# Minibinder mutations against a bacterial DUF6916 protein

The target was a bacterial DUF6916 domain-containing protein, possibly just one domain of it.

Target sequence: MQFFRLDHFAGHLNETFRVEIDQMSTPFVLVEARPLPYQPVAGMVREPFSLLFRHESAVLFPQRTYTMRHDGVGEFGIFLVPIARDRDGFIYQALFN

Starting binder, 84 residues: MTFEELIEYLEERGLDEVFEVLIKVYKSAAKVKKEFPDDEQSKLMIKQAVNYMRNYLRIMAENTKSEKQLEAIKKFLEALKELE

Predicted complex (target, then binder):
Amino acid sequence: MQFFRLDHFAGHLNETFRVEIDQMSTPFVLVEARPLPYQPVAGMVREPFSLLFRHESAVLFPQRTYTMRHDGVGEFGIFLVPIARDRDGFIYQALFN
Amino acid sequence: MTFEELIEYLEERGLDEVFEVLIKVYKSAAKVKKEFPDDEQSKLMIKQAVNYMRNYLRIMAENTKSEKQLEAIKKFLEALKELE
Repeated sequence: MQFFRLDHFAGHLNETFRVEIDQMSTPFVLVEARPLPYQPVAGMVREPFSLLFRHESAVLFPQRTYTMRHDGVGEFGIFLVPIARDRDGFIYQALFN
Repeated sequence: MTFEELIEYLEERGLDEVFEVLIKVYKSAAKVKKEFPDDEQSKLMIKQAVNYMRNYLRIMAENTKSEKQLEAIKKFLEALKELE
């Protein structure tokens, strides 16, 4: 119950999540939510999955744990890693085991 | 070896799903390096991605007894040097 599952996020594809950065509410759009076929750490958390969020900015936010909020999911800590870029911004990945 | 050769190596050994996260991150970082070669924020992203992948590979190595996976991890670590 204290951990998230893929179905907590899958219904919110293309919705805006808010990330607190320097006391500002910054928009991150959920652009992918999918299961992962393999997890490198042996653990009892089942159904690993990944999320991709897009933030439209030329400024990179470093990989770290951020506070994220969404009305349908709640408020939670999430470790985001910038893994991709397009012309308008960066794509951040979160892995859940 | 080149990244394309690494992918073929992994696919031939049935390891492409095991390395899926790493392949995706590497591909994306390589694309960013090619498309945004002079952008300082993109260079920082690539550096962070390499550190992320190196740590991911270290964790994989600590959690497997498969000689096949261990050899693939070594090859992936060598390929990371091409992004640096």

The site lay across several target strands and loops, with hydrophobic Leu60, Val81, Pro82, Ile83 and Phe90 flanked by Arg34 and Arg85. The binder presented helices 2 and 3 and their connecting loop.

All structures and binding changes here were computed, not measured in the lab. Each trial modified the baseline, the best design so far, and only improvements were carried forward.

## F36Y

Binder loop residue Phe36 rested against target Arg85. With F36Y, predicted affinity increased, giving a new baseline. Tyr36 kept the packing and added a hydrogen bond to the target's Arg87 backbone, so the hydroxyl probably supplied the gain.

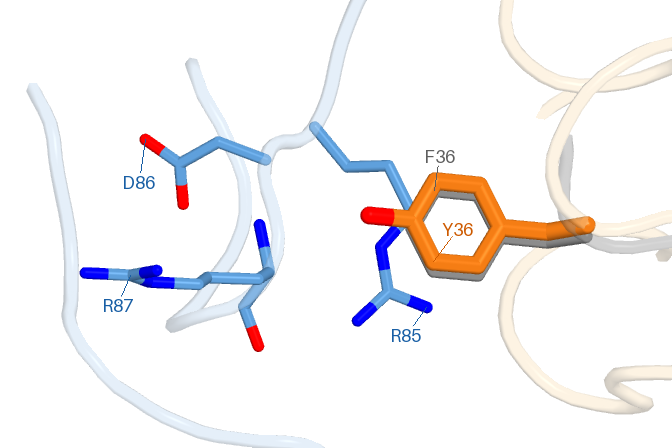
F36Y beside target Arg85, Asp86 and Arg87, with the old side chain gray, the new one orange and target residues blue. The close-ups each come from a single predicted structure, whose polar contacts are dashed; the text counts only contacts that most of the models share.

## E20N+Y52R

In binder helix 2, Glu20 paired with target Arg34 and touched Pro37. In helix 3, Tyr52 packed on target Val81 and hydrogen-bonded to Gln93. The prediction was sharply reduced binding, with no reliable pose. Removing a salt bridge and placing a charge against hydrophobic surface could each have contributed.

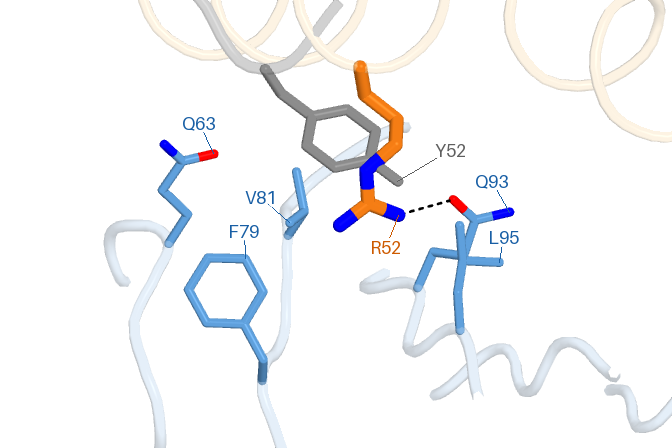
Y52R with target Val81, Gln93 and Leu95.

## V21K+M45Y

Binder Val21, in helix 2, touched target Leu36 and Leu95. Met45, in helix 3, lay among target Leu60, Pro82, Ile83, Ala84 and Phe90. Bearing both substitutions, the binder was predicted to bind far less strongly and could not be placed confidently. Lysine probably suited the leucines poorly, and a rigid tyrosine may not have fitted where methionine could bend.

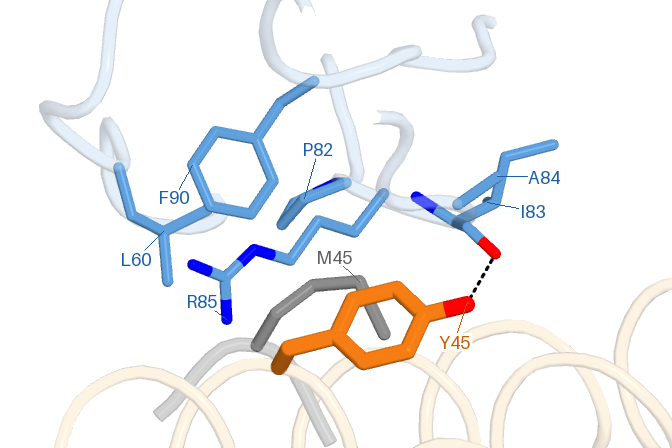
M45Y among target Leu60, Pro82, Ile83, Ala84 and Phe90.

## V25Y+A49P

Binder Val25, in helix 2, packed on target Ile83, while Ala49, in helix 3, grazed Pro82. The computed change was a large decrease in binding, leaving the pose uncertain. Tyrosine may have crowded the interface, and proline, which lacks a backbone amide hydrogen, may have disrupted the helix.

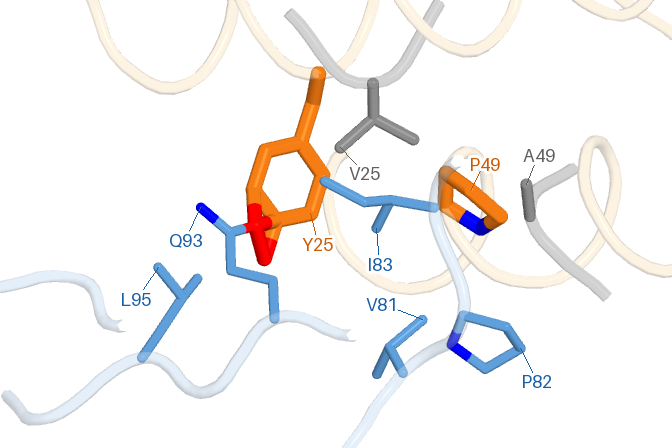
V25Y+A49P near target Val81, Pro82 and Ile83.

## S42D

Binder Ser42, early in helix 3, hydrogen-bonded to target Arg85. With S42D in place, predicted binding fell steeply and no dependable pose emerged. An acid beside an arginine looks attractive, but binder Asp39 already paired with Arg85. A second carboxylate may have repelled the first or been too large for the serine's space.

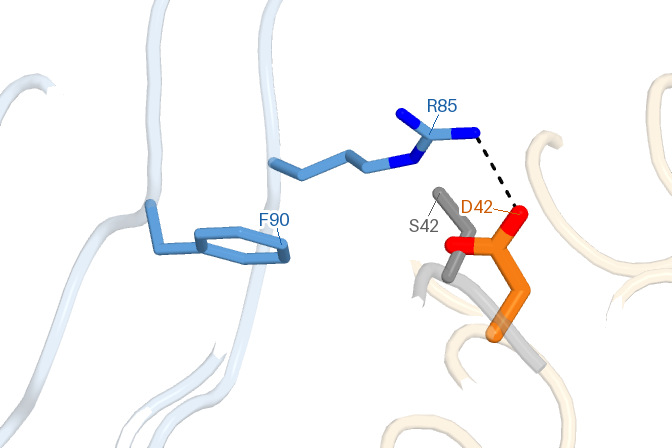
S42D with target Arg85 and Phe90.

## Q41N+M45R

Binder Gln41, in helix 3, touched target Val59, Leu60 and Phe90 and hydrogen-bonded to the Leu60 backbone. Met45 occupied the adjacent hydrophobic patch. Compared with the baseline, the pair produced much looser modelled binding and no trustworthy placement. Asparagine may have been too short to reach the backbone, while arginine would have brought charge into a nonpolar contact.

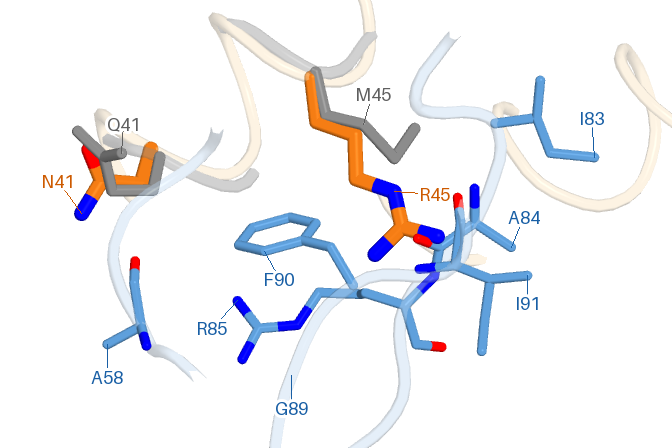
Q41N+M45R near target Ala58, Ile83, Arg85 and Phe90, with the two designs superimposed.

## E17Y+Y56W

Binder Glu17, in helix 2, touched target Pro37, and Tyr56, in helix 3, touched Pro40. Predicted affinity increased, and this variant became the baseline.

Tyr17 packed on target Leu36, Pro48 and Asn97 and hydrogen-bonded to Asn97, while Trp56 lay on Leu95. Binder Gln48 gained a backbone hydrogen bond to target Gln63, although the salt bridge from binder Glu20 to target Arg34 and some packing were lost. Broader aromatic coverage of hydrophobic surface plausibly outweighed those losses, but neither mutation was tested alone.

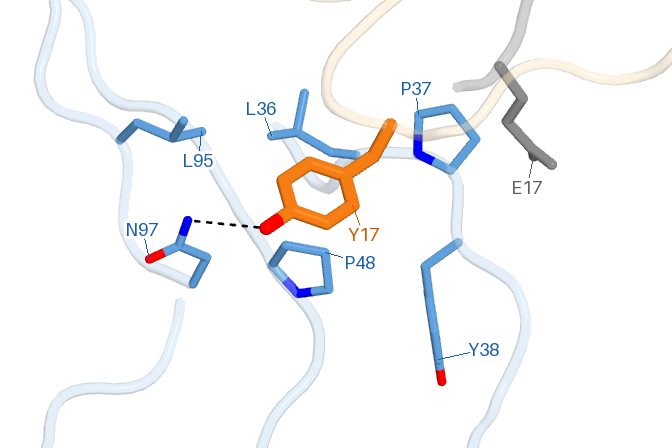
E17Y near target Leu36, Pro37, Pro48 and Asn97, with the two designs superimposed.

## K24R+D39Y

Binder Lys24, in helix 2, sat near the like charge of target Arg34, and loop residue Asp39 formed a salt bridge with target Arg85. The prediction called for greatly reduced binding, without a settled pose. Arginine retained the positive charge, so removal of the Asp39 salt bridge was the likelier cause.

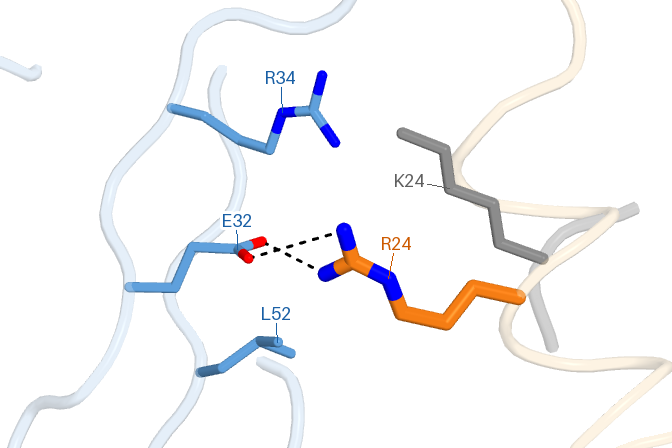
K24R with target Glu32, Arg34 and Leu52.

## K24S+Y36F

Binder Lys24 was still near target Arg34, while Tyr36 packed on Arg85 and hydrogen-bonded to the Asp86 and Arg87 backbone. With these substitutions, the binder was expected to bind much less strongly.

Ser24 made no lasting target contact, and Phe36 kept only the packing. Binder Glu20 regained its salt bridge, but Tyr17 traded its contacts for a hydrogen bond to target Gln39. Losing the position 36 hydroxyl probably contributed, consistent with the first trial, though Ser24 may have shared the blame.

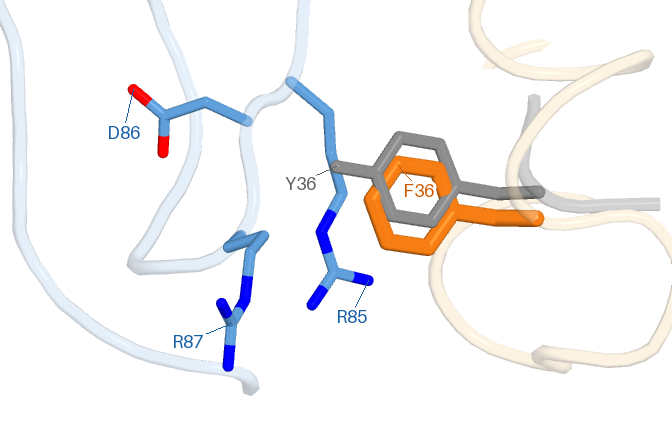
Y36F beside target Arg85, Asp86 and Arg87.

## Q48A+Y52H

In binder helix 3, Gln48 touched target Pro62 and hydrogen-bonded with Gln63, while Tyr52 contacted target Val81 and Gln93. The computed change in binding was an increase, and both mutations joined the baseline.

The pose shifted. Ala48 packed on target Pro82, and His52 kept the Val81 packing and Gln93 hydrogen bond while also reaching Leu95. Binder Glu20 and Val21 engaged target Arg34, and Gln41 bonded to the target's Ala58 backbone, while Tyr17 lost its contacts. The smaller side chains may together have let the helix seat better.

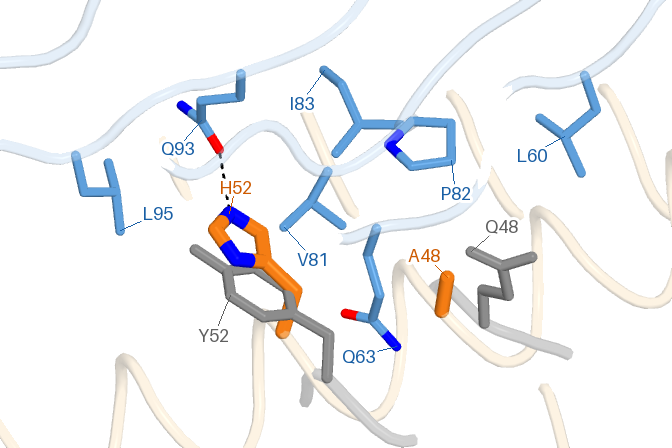
Q48A+Y52H with target Gln63, Val81, Pro82, Gln93 and Leu95.

## M45F+A48G

Binder Met45 now touched target Arg85 as well as its hydrophobic patch, and Ala48 rested on Pro82. With this pair in place, predicted binding fell heavily and the placement was unreliable. Phenylalanine is hydrophobic but may have had the wrong shape. Glycine removed the packing methyl group and could have destabilized helix 3.

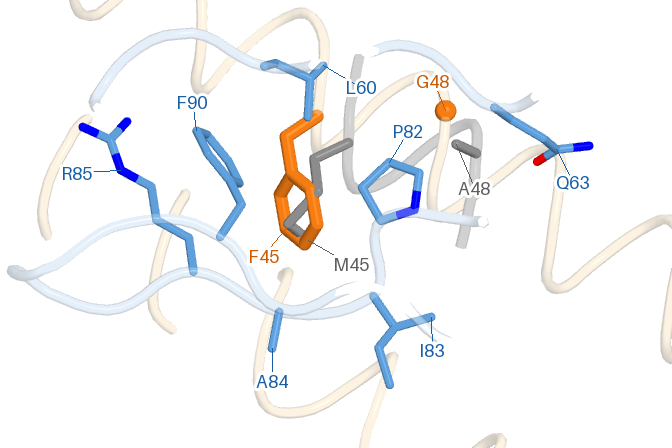
M45F+A48G near target Leu60, Pro82, Ile83 and Phe90.

## A48N+I59L

Binder Ala48 packed on target Pro82, and Ile59, further along helix 3, only brushed Asn97. Relative to the baseline, these mutations produced far looser modelled binding and no credible pose. Since I59L was a conservative change at the periphery, the stronger suspect was asparagine, a polar residue with low helix propensity, against Pro82.

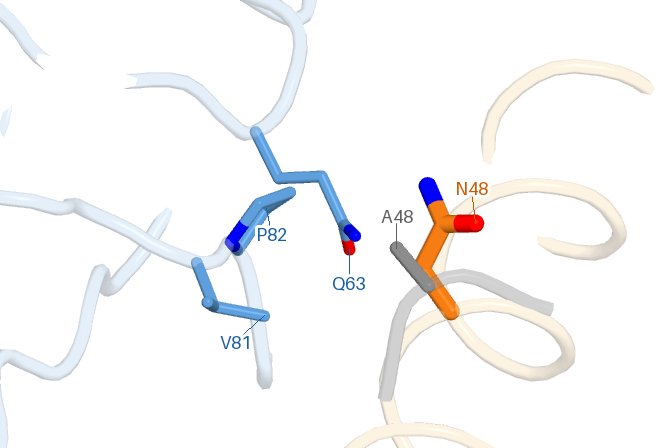
A48N with target Gln63, Val81 and Pro82.

## Y36Q+M45W

Binder Tyr36 packed on target Arg85 and bonded to the Arg87 backbone, while Met45 filled the patch between Leu60 and Ile83. Predicted affinity decreased greatly, and the binding mode was unresolved. Glutamine gave up the ring against Arg85, and tryptophan may have been too bulky for the methionine's place.

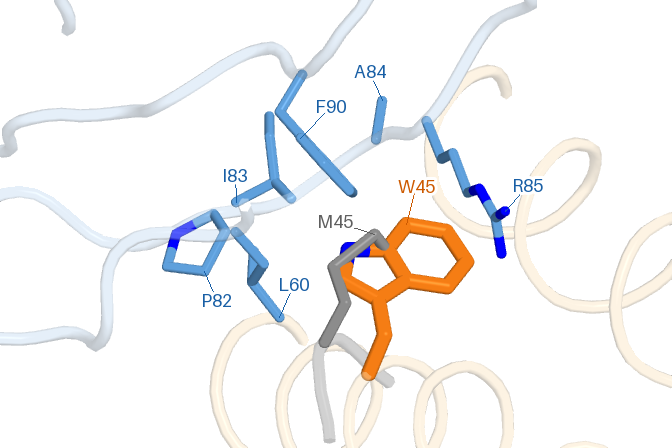
M45W among target Leu60, Pro82, Ile83, Arg85 and Phe90.

## D39F

Binder Asp39 formed the loop's salt bridge with target Arg85. The prediction for D39F was strongly reduced binding.

Phe39 packed on Arg85, but binder Ser42 lost its hydrogen bond to that arginine, Gln41 lost its bond to the target's Leu60 backbone, and Ala49 left Ile83. The aspartate therefore seemed to organize the neighboring interface in a way a ring could not, which also fitted the K24R+D39Y result.

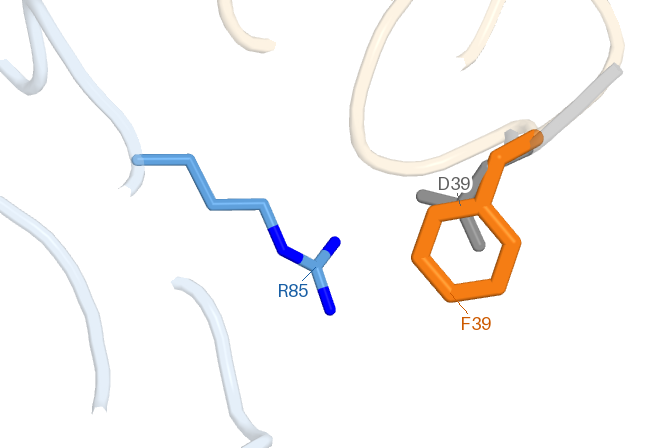
D39F beside target Arg85.

## M45E+N63Q

Binder Met45 sat on the target's hydrophobic patch, and Asn63, late in helix 3, touched target Val41. Carrying both substitutions, the binder was predicted to bind far more weakly, with no convincing pose. Burying glutamate among nonpolar residues was probably costlier than lengthening an amide at the edge, although the two were not separated.

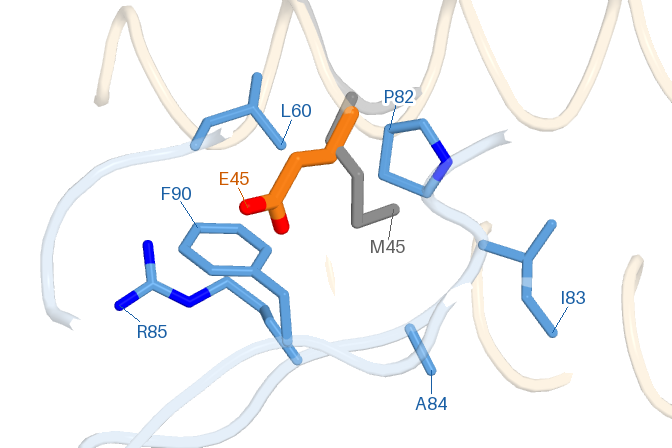
M45E near target Leu60, Pro82, Ile83 and Phe90, with the two designs superimposed.

## S28L

Binder Ser28, in helix 2, hydrogen-bonded to the backbone of target Ile83. Computed binding increased, and S28L entered the baseline.

Leu28 packed on target Ala84, and binder Lys24 gained a salt bridge with target Glu32. Hydrophobic contact, perhaps helped by leucine's preference for helices, was apparently worth more than the serine's hydrogen bond.

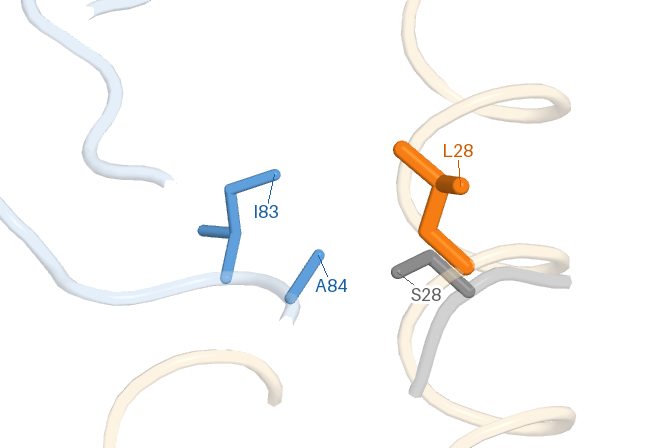
S28L with target Ile83 and Ala84.

## K24E

Binder Lys24 paired with target Glu32 while lying near Arg34. With K24E in place, predicted binding stayed about level, and the baseline kept lysine. Glu24 paired with Arg34 but lay near Glu32. Either charge thus met one attraction and one repulsion, which probably explained the similar results.

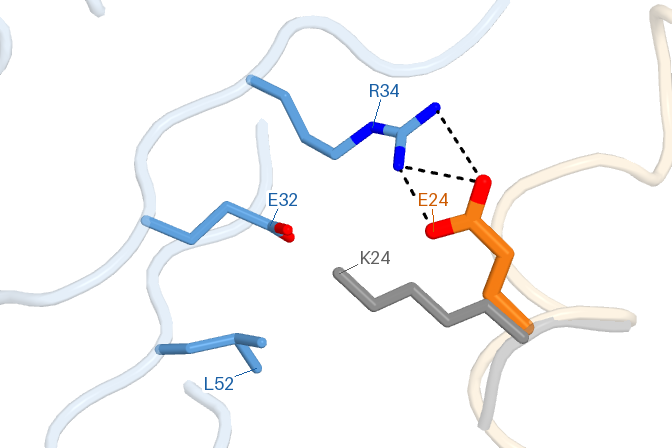
K24E with target Glu32, Arg34 and Leu52.

## E20Y+Y36F

Binder Glu20 formed a salt bridge with target Arg34, and Tyr36 contacted Arg85 and the Arg87 backbone. Against the baseline, the pair produced looser predicted binding.

Tyr20 packed on target Arg34, and Phe36 on Arg85 and Asp86. Both positions had exchanged a polar interaction for packing alone, and either loss could have mattered.

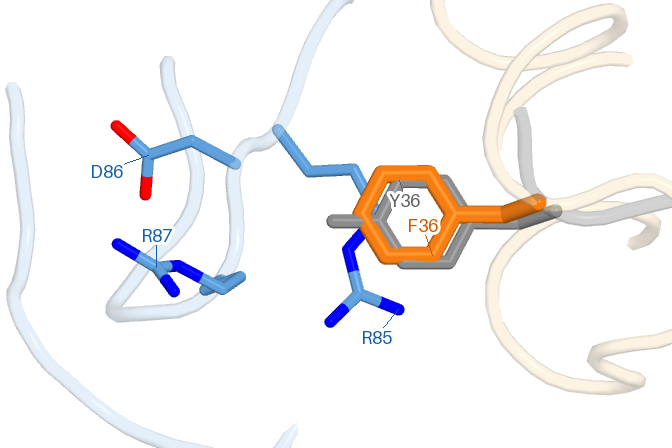
Y36F next to target Arg85, Asp86 and Arg87.

## What the target wants from a binder

The best design carried E17Y+S28L+F36Y+Q48A+Y52H+Y56W. It had a confidently modelled interface and was predicted to bind far better than the starting binder.

Its sequence: MTFEELIEYLEERGLDYVFEVLIKVYKLAAKVKKEYPDDEQSKLMIKAAVNHMRNWLRIMAENTKSEKQLEAIKKFLEALKELE

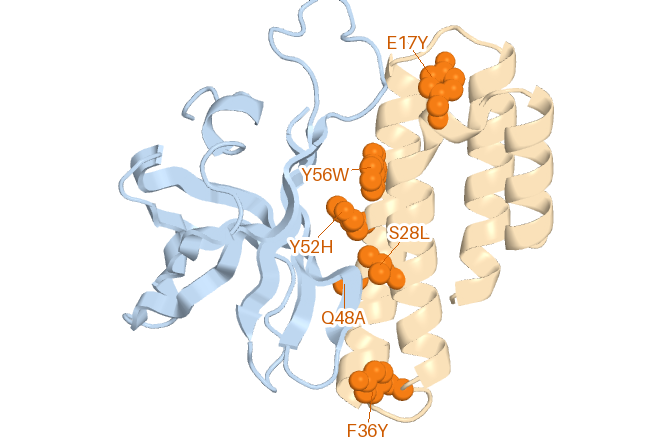
The final complex, with the target pale blue, the binder pale orange and side chains that differ from the start as orange spheres.

Around target Arg85, the predictions favored binder Tyr36 for packing and a backbone hydrogen bond, Asp39 for a salt bridge, and a small neutral Ser42. Single mutations supported each choice, and warned against a ring at 39 or an acid at 42.

On the hydrophobic patch, they favored flexible binder Met45, with Leu28 on target Ala84. Every variant with an aromatic or charged residue at 45 fared far worse, though each also carried another mutation. Binder Val21, Val25 and Ala49 supplied compact packing, and Gln41 reached the target backbone.

Further along helix 3, the favored combination was small Ala48 on target Pro82, His52 bonding to Gln93, and Trp56 covering Leu95, all from paired trials. Binder Glu20 complemented target Arg34, position 24 accepted either lysine or glutamate, and Tyr17 ended with no clear contact. Overall, the predictions argued against putting charge or rigid bulk on the hydrophobic patch, placing glycine or proline in helix 3, and stripping the polar contacts around Arg85.